Mutating a nanobody against an Imm33 domain-containing protein

The target is an Imm33 domain-containing immunity protein from Ornithinimicrobium.

Target sequence: MELDAARVARIYGSPLHLPDPSEMLGLAQDAREEAWPLNGLRHRPEGGACGWFVWAGEELSADPDFFRPVHVGHLATRCPSVLPYLGLAPGWRFLIAPGYEDVWCDPSLLSPVVRRW

Starting nanobody, numbered sequentially rather than by an antibody scheme: EVQLVESGGGVVQPGGSLRLSCAASGSSFSISTMAWYRQAPGKQRELVALIYFNGSTESADSVKGRFTISRVNAKDTVYLQMNSLRPEDTALYYCYMRRVFNPERPDYWGQGTLVTVSS

Folding the sequences together gives this model.
Amino acid sequence: MELDAARVARIYGSPLHLPDPSEMLGLAQDAREEAWPLNGLRHRPEGGACGWFVWAGEELSADPDFFRPVHVGHLATRCPSVLPYLGLAPGWRFLIAPGYEDVWCDPSLLSPVVRRW
Amino acid sequence: EVQLVESGGGVVQPGGSLRLSCAASGSSFSISTMAWYRQAPGKQRELVALIYFNGSTESADSVKGRFTISRVNAKDTVYLQMNSLRPEDTALYYCYMRRVFNPERPDYWGQGTLVTVSS
Repeated sequence: MELDAARVARIYGSPLHLPDPSEMLGLAQDAREEAWPLNGLRHRPEGGACGWFVWAGEELSADPDFFRPVHVGHLATRCPSVLPYLGLAPGWRFLIAPGYEDVWCDPSLLSPVVRRW
Repeated sequence: EVQLVESGGGVVQPGGSLRLSCAASGSSFSISTMAWYRQAPGKQRELVALIYFNGSTESADSVKGRFTISRVNAKDTVYLQMNSLRPEDTALYYCYMRRVFNPERPDYWGQGTLVTVSS
């Protein structure tokens, strides 16, 4: 897992930012292996949240409960194909399916976590 | 919809103490970031202290060592313990909540509770 994540980060030019094992991420109810495409984006970490959001399909839902908090380890059983991408730094995104891989940086994700002013 | 209700404000002499409470309803308090902001007359609203859902905290340098933020998830309540109060702490104190596990990061504000520190 760590070796694959280091390779992905190197290939796409991201710093390697592995989630802490104790951290949680947002997982959509319909996200599972083979629910292609699997989509991810990473915000800045926030006190126990590693910043990742993972869902199936291309569209984000407006449902406020679309994502549920899960431990990073839960993805090993639910969506193992996303694990190599979880080392991408905050601001990075992926969209993956069999025979398809798109990885890119979206700087708009780096807005401050705590609103000042 | 989320509602945040502050209480515990009042008038106190310099060197005194107050404890603010904020009760949250209608949302997932235990997995949200909670904070206290304050706004004095003629000044911009400023962050006082925050507490993440994992319990870690941050506070402004101006209140460090005097104010302590805490939360009790079973009561959906965040607190601000304010000790060694100074006239400069006089402000309207606002409760703030942000949902962490929504990528649009929606936030909510209380109406505020007034703290006046005067001799």

All structures and binding outcomes described here are computed predictions, not measurements.

Mutant 1. P103D changes a CDR3 proline that rests against the target's F53 and F67 and hydrogen-bonds through its backbone to H43. The mutation is predicted to impair binding. The aspartate keeps these contacts and also reaches the target's L60, but a charge is probably unwelcome among such hydrophobic side chains, and the loop loses proline's rigidity.

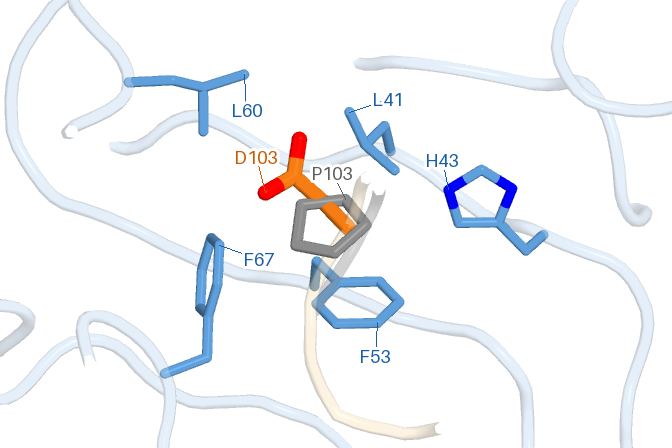
P103D beside the target's H43, F53, L60 and F67, with the old side chain in gray, the new one in orange and target residues in blue. Each close-up shows one of several predicted models, with close polar atoms joined by dashes; some don't hold up in repeat predictions, and the text doesn't count them.

Mutant 2. L50F and R98F are made together. L50, in CDR2, only grazes the target's V114, while R98, in CDR3, forms a salt bridge with E46, touches V113 and hydrogen-bonds to its backbone. The pair comes out behind in the prediction. F98 lies against E46, V113 and V114 without the polar bonds, F50 makes little contact, and the binder's T33 loses its hydrogen bond to E46. The added bulk may crowd this area, though neither mutation can be singled out.

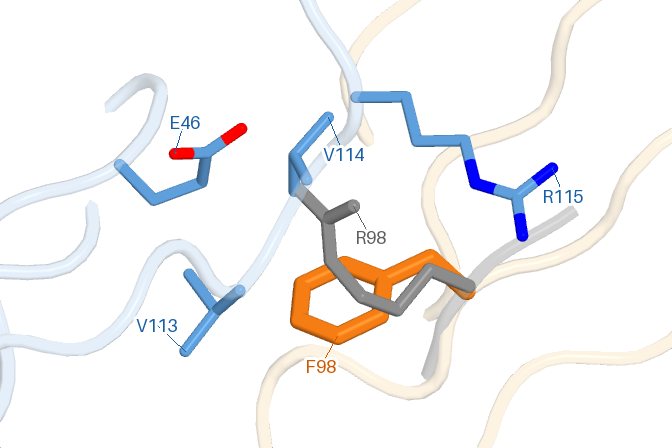
R98F with the target's E46, V113, V114 and R115.

Mutant 3. I31V shortens a CDR1 residue that touches the target's P69, and N54Y enlarges a CDR2 residue lying against G47 and G48. By the model, this mutant is far less likely to bind. It cannot be placed reliably on the target, so there are no contacts to explain the result.

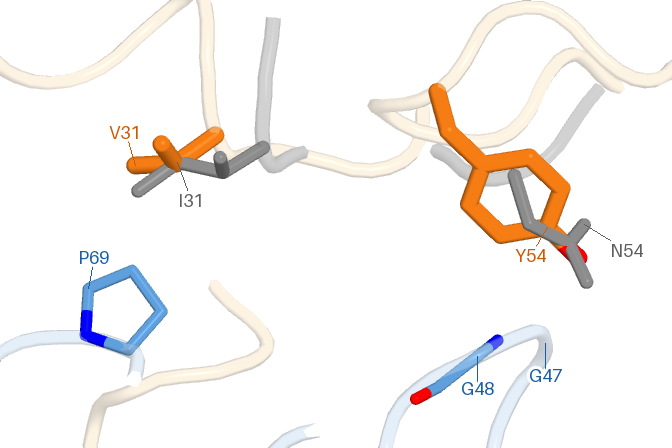
N54Y and I31V with the target's G47, G48 and P69.

Mutant 4. F53S removes the binder's CDR2 ring that covers the target's G48 and A49. The mutant scores far below the working design. Serine only brushes G47, and the binder's N54 loses touch with G48. A small polar side chain probably leaves too much of this glycine-rich loop uncovered.

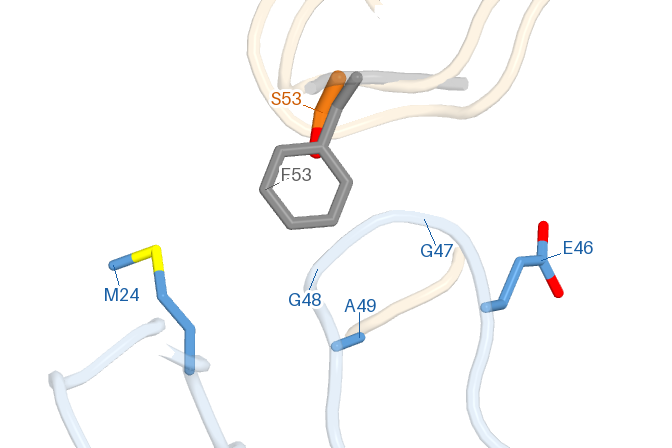
F53S with the target's G47, G48 and A49.

Mutant 5. Y96D replaces a tyrosine at the base of CDR3 that has no consistent contact with the target. Predicted binding is impaired, although D96 gains a salt bridge with the target's R115 and the binder's Y37, L47 and L50 add contacts with R115 or W117. Meanwhile, the binder's N54 slips off G48 and its R98 no longer rests against V113. The new ion pair may not repay those losses, or the tyrosine may support the nanobody's own structure.

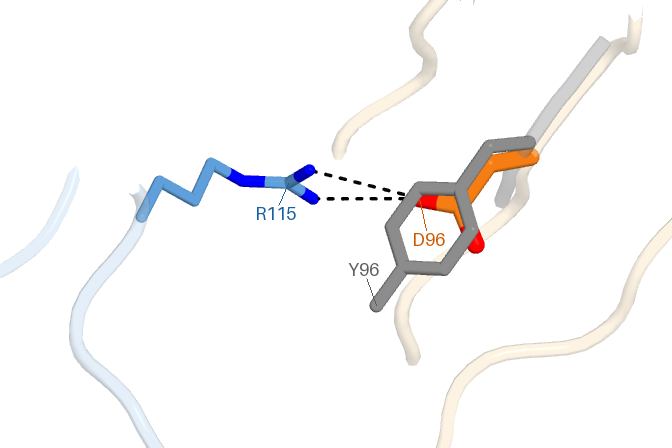
Y96D with the target's R115.

Mutant 6. F53Q puts a longer polar residue in place of the binder's ring over G48 and A49. It comes out behind in the prediction, though by less than serine. Q53 and the neighboring N54 both hydrogen-bond to the backbone of the target's G47, but contact with G48 is lost. Polar bonds seem a poor substitute for nonpolar cover here.

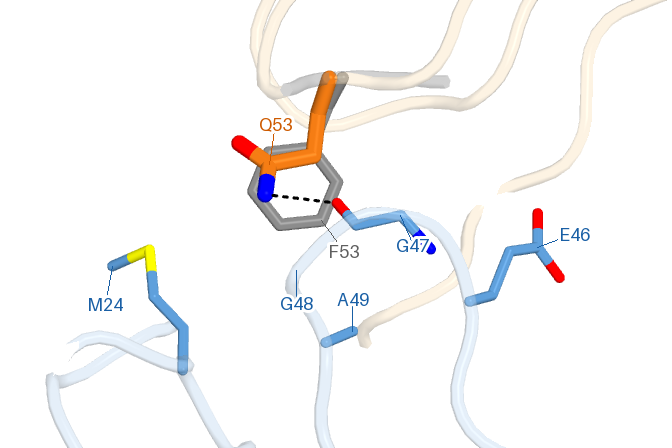
F53Q with the target's G47, G48 and A49.

Mutant 7. Y52R changes a CDR2 tyrosine lying against the target's E46 and G47, and R105M changes a CDR3 arginine that touches H43. Together they are predicted to impair binding severely. The model finds no trustworthy arrangement for the complex, leaving both the cause and each mutation's share unknown.

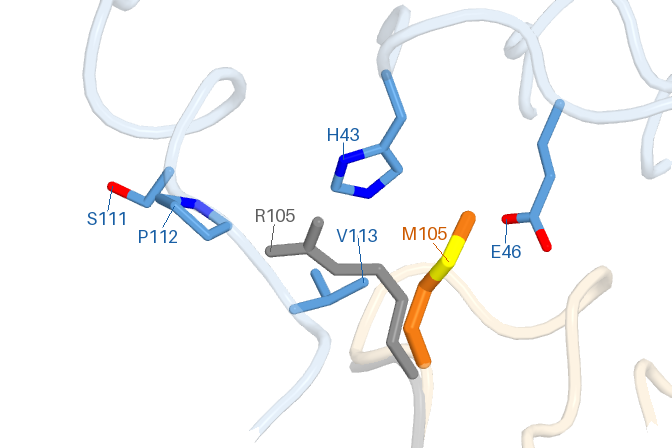
R105M with the target's H43, E46 and V113.

Mutant 8. V100L and F101A alter neighbors in CDR3. V100 touches the target's E46, and F101 sits among M24, L25, A49 and P69. The mutant is far less likely to bind, by the model, and its position on the target is uncertain. Stripping the ring from that hydrophobic patch is a plausible cause, but the larger leucine could also contribute.

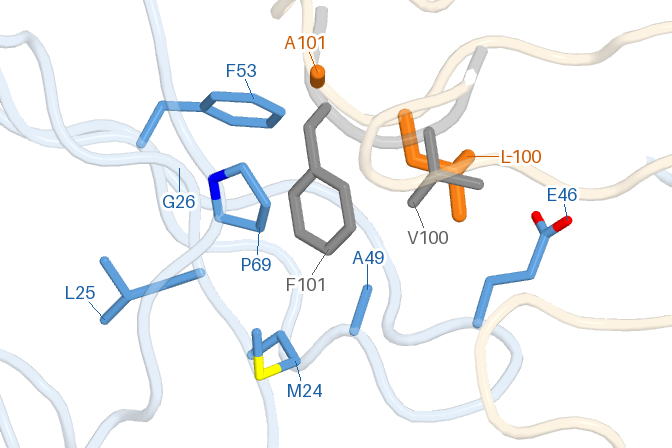
F101A and V100L with the target's M24, L25, E46, A49 and P69.

Mutant 9. Y52F removes the hydroxyl from the ring against the target's E46 and G47, while N54G removes the side chain against G47 and G48. This mutant scores below the working design. F52 keeps the tyrosine's contacts, but G54 hardly reaches G47, and the binder's R98 no longer rests against V113. Thinner contact or a more flexible CDR2 could be responsible, and the two mutations cannot be separated.

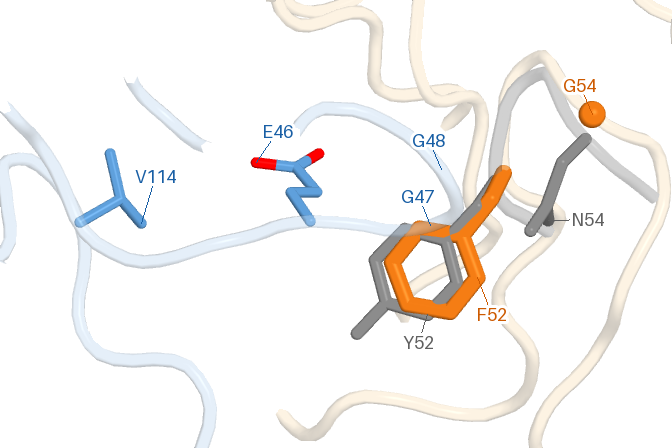
Y52F and N54G with the target's E46, G47 and G48.

Mutant 10. R98L replaces the arginine that pairs with the target's E46 and binds the backbone of V113. Predicted binding is about the same, and the working design stays as it is. Leucine keeps only the nonpolar contact with V113. The salt bridge therefore looks dispensable, perhaps because its partners give up water to form it, and lost charge alone is unlikely to explain mutant 2.

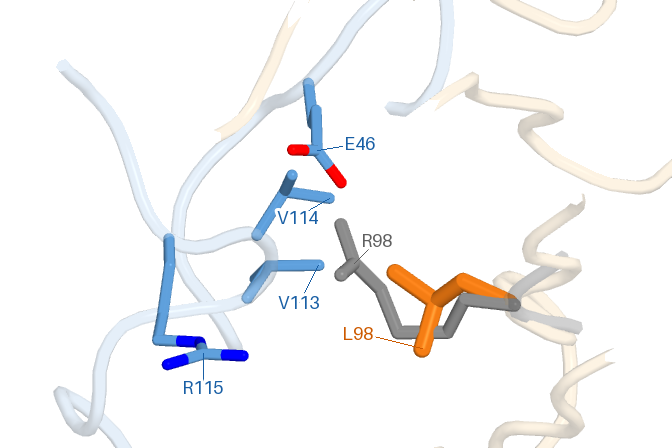
R98L with the target's E46, V113 and V114.

Mutant 11. F101M changes the ring among the target's M24, L25, A49 and P69, and R105Y changes the arginine against H43. The pair comes out far behind in the prediction. M101 keeps M24, L25 and P69 but loses A49, while Y105 touches H43 and the target's F53. A flexible methionine may fill the patch less well than a ring, though this mutant alone cannot show which mutation is responsible.

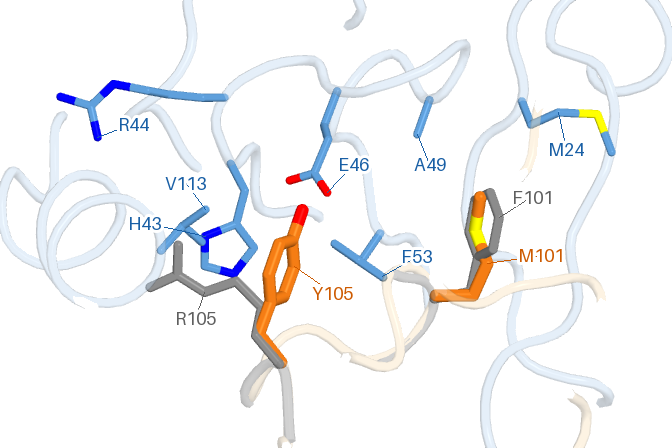
F101M and R105Y with the target's M24, H43, A49, F53 and V113.

Mutant 12. R105Y is now made alone, again replacing the arginine beside the target's H43. It is predicted to improve binding and becomes the working design. The tyrosine lies against the target's H43, F53 and V113, and the binder's N102 gains a hydrogen bond to the backbone of P64. An aromatic ring probably suits these largely nonpolar neighbors better than a charged chain does. The comparison also points to F101M as the source of the loss in mutant 11.

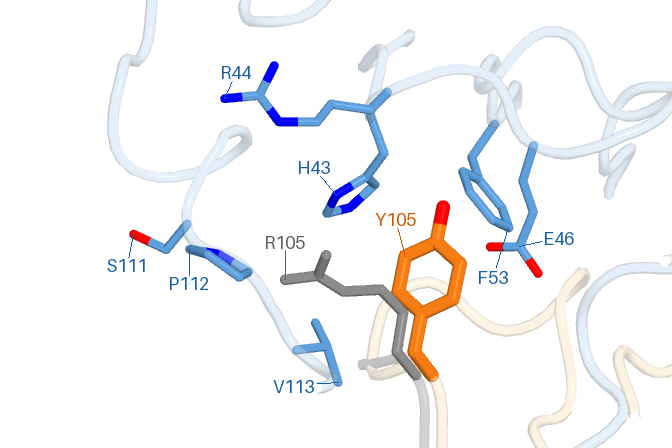
R105Y with the target's H43, F53 and V113.

Mutant 13. T33L replaces a CDR1 threonine that hydrogen-bonds to the target's E46. F53I replaces the binder's ring that now touches M24, G48 and A49. The mutant scores above the working design, and both mutations are carried forward. L33 only skims E46 and V114, I53 rests on G48, and the binder's Y105 gains a hydrogen bond to H43. Unlike serine and glutamine, isoleucine keeps a nonpolar cover on G48, which may be enough. Still, the contacts do not clearly explain the gain, and neither mutation is tested alone.

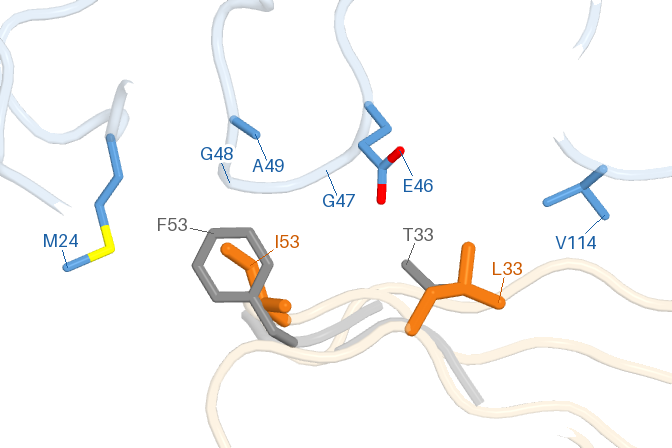
F53I and T33L with the target's E46, G48, A49 and V114.

Mutant 14. Y52K replaces the tyrosine that lies against the target's E46 and G47 and, in the working design, also hydrogen-bonds to R116. The model makes this mutant far less likely to bind. Lysine touches only G47, the binder's V100 loses contact with E46, and Y105 loses its hydrogen bond to H43. A flexible chain probably cannot replace the flat ring, and its positive charge may be repelled by R116. The same could apply to the arginine in mutant 7.

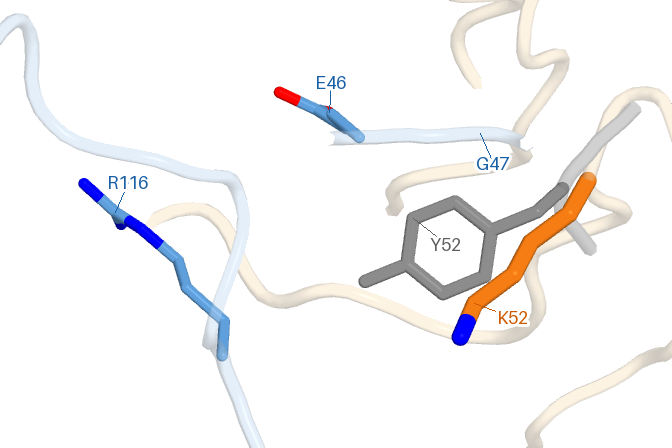
Y52K with the target's E46, G47 and R116.

Mutant 15. Y52H changes the same tyrosine at E46, G47 and R116, and P103Q changes the proline against the target's F53 and F67. The combination is predicted to impair binding. H52 stays against E46 and G47 but trades the R116 hydrogen bond for one to the G47 backbone, while Q103 loses F67. Either change could matter, although the result agrees with mutant 1 in suggesting that position 103 prefers proline to a polar residue.

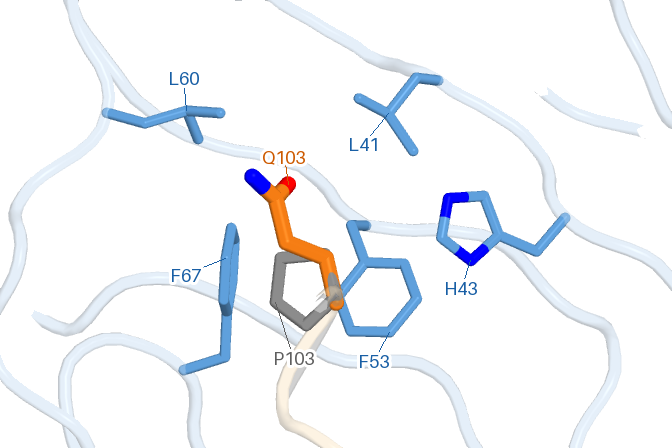
P103Q with the target's H43, F53 and F67.

Mutant 16. Y52H, at the tyrosine contacting E46, G47 and R116, is now paired with N102R, at the CDR3 asparagine that hydrogen-bonds to the backbone of the target's P64. This mutant scores far below the working design. H52 behaves as before, R102 touches P64 without the hydrogen bond, and the binder's Y105 loses its bond to H43. The larger drop suggests that a long, charged residue at 102 disturbs CDR3, though the cost of Y52H alone is unknown.

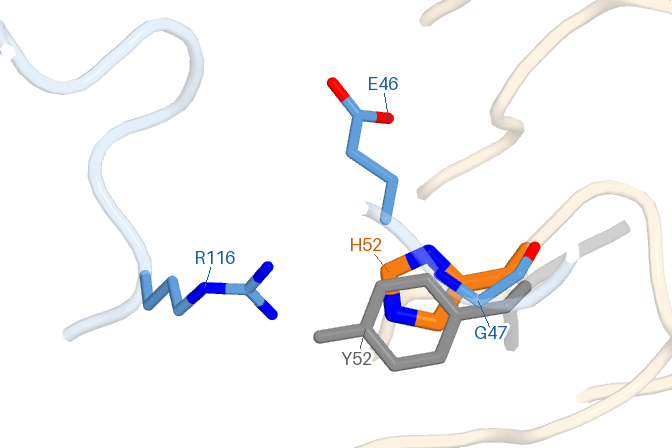
Y52H with the target's E46, G47 and R116.

Mutant 17. V100P replaces the CDR3 valine that rests against the target's E46. It comes out far behind in the prediction. Proline makes only glancing contact with the target's E46 and F53. It also restricts the backbone and removes an amide hydrogen, which may strain the loop right beside the binder's F101.

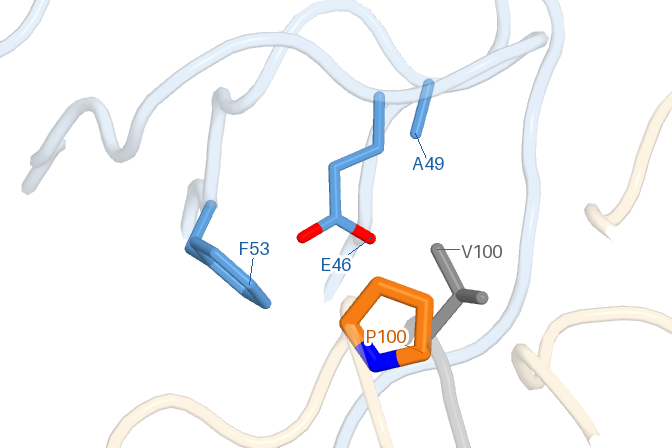
V100P with the target's E46, A49 and F53.

Mutant 18. R99G removes the CDR3 side chain that forms a salt bridge with the target's D65. Predicted binding is essentially unchanged, and the mutation is not kept. Glycine makes no lasting contact, and the binder's N102 loses its hydrogen bond to P64. Both interactions appear to add little, so that lost hydrogen bond alone is unlikely to explain mutant 16.

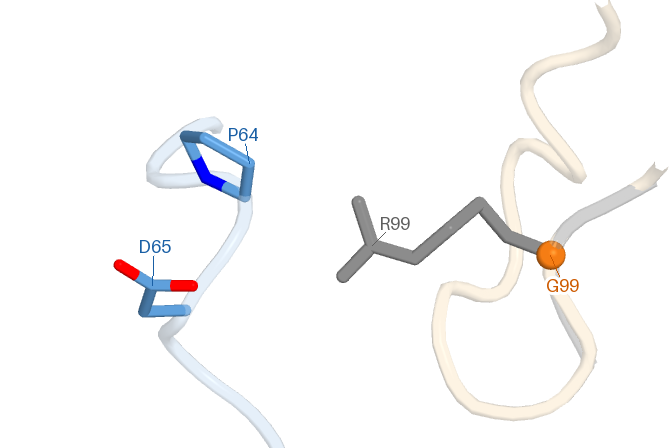
R99G with the target's P64 and D65.

The best design is mutant 13, which carries T33L, F53I and R105Y. It scores far above the starting nanobody, and its interface is predicted with confidence.

Final sequence: EVQLVESGGGVVQPGGSLRLSCAASGSSFSISLMAWYRQAPGKQRELVALIYINGSTESADSVKGRFTISRVNAKDTVYLQMNSLRPEDTALYYCYMRRVFNPEYPDYWGQGTLVTVSS

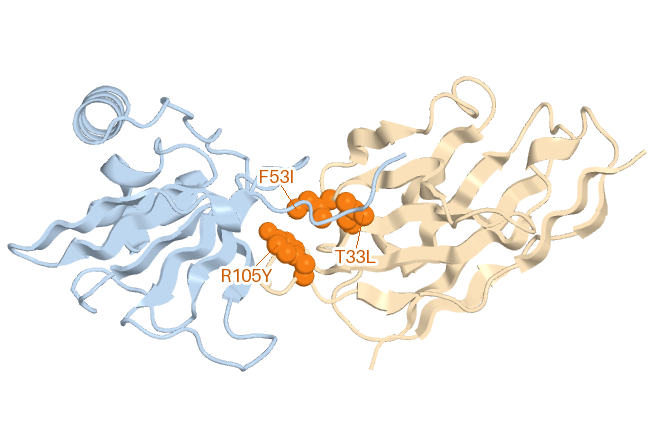
The final complex, with the target in pale blue, the binder in pale orange and the side chains that differ from the start as orange spheres.

Against this target, the predictions favor close-fitting rings and nonpolar side chains. In CDR3, they favor phenylalanine at 101 for the target's M24, L25, A49 and P69, proline at 103 for its F53 and F67, and tyrosine at 105 beside H43. Valine at 100 and asparagine at 102 are best retained. In CDR2, they favor tyrosine at 52 against the target's E46, G47 and R116, and a hydrophobic residue at 53 over G48, with isoleucine supported only alongside leucine at 33. Asparagine at 54 also lies on this target loop. In the final model, the binder's Y37, L47 and E58 meet the target's R115 to W117 tail, but their contribution is untested.

Salt bridges appear to matter less: those from the binder's R98 and R99 can each be removed with little predicted effect, and adding one through Y96D brings a net loss. The predictions disfavor a positive charge at 52, polar residues at 53 or 103, proline at 100 and loss of the ring at 101.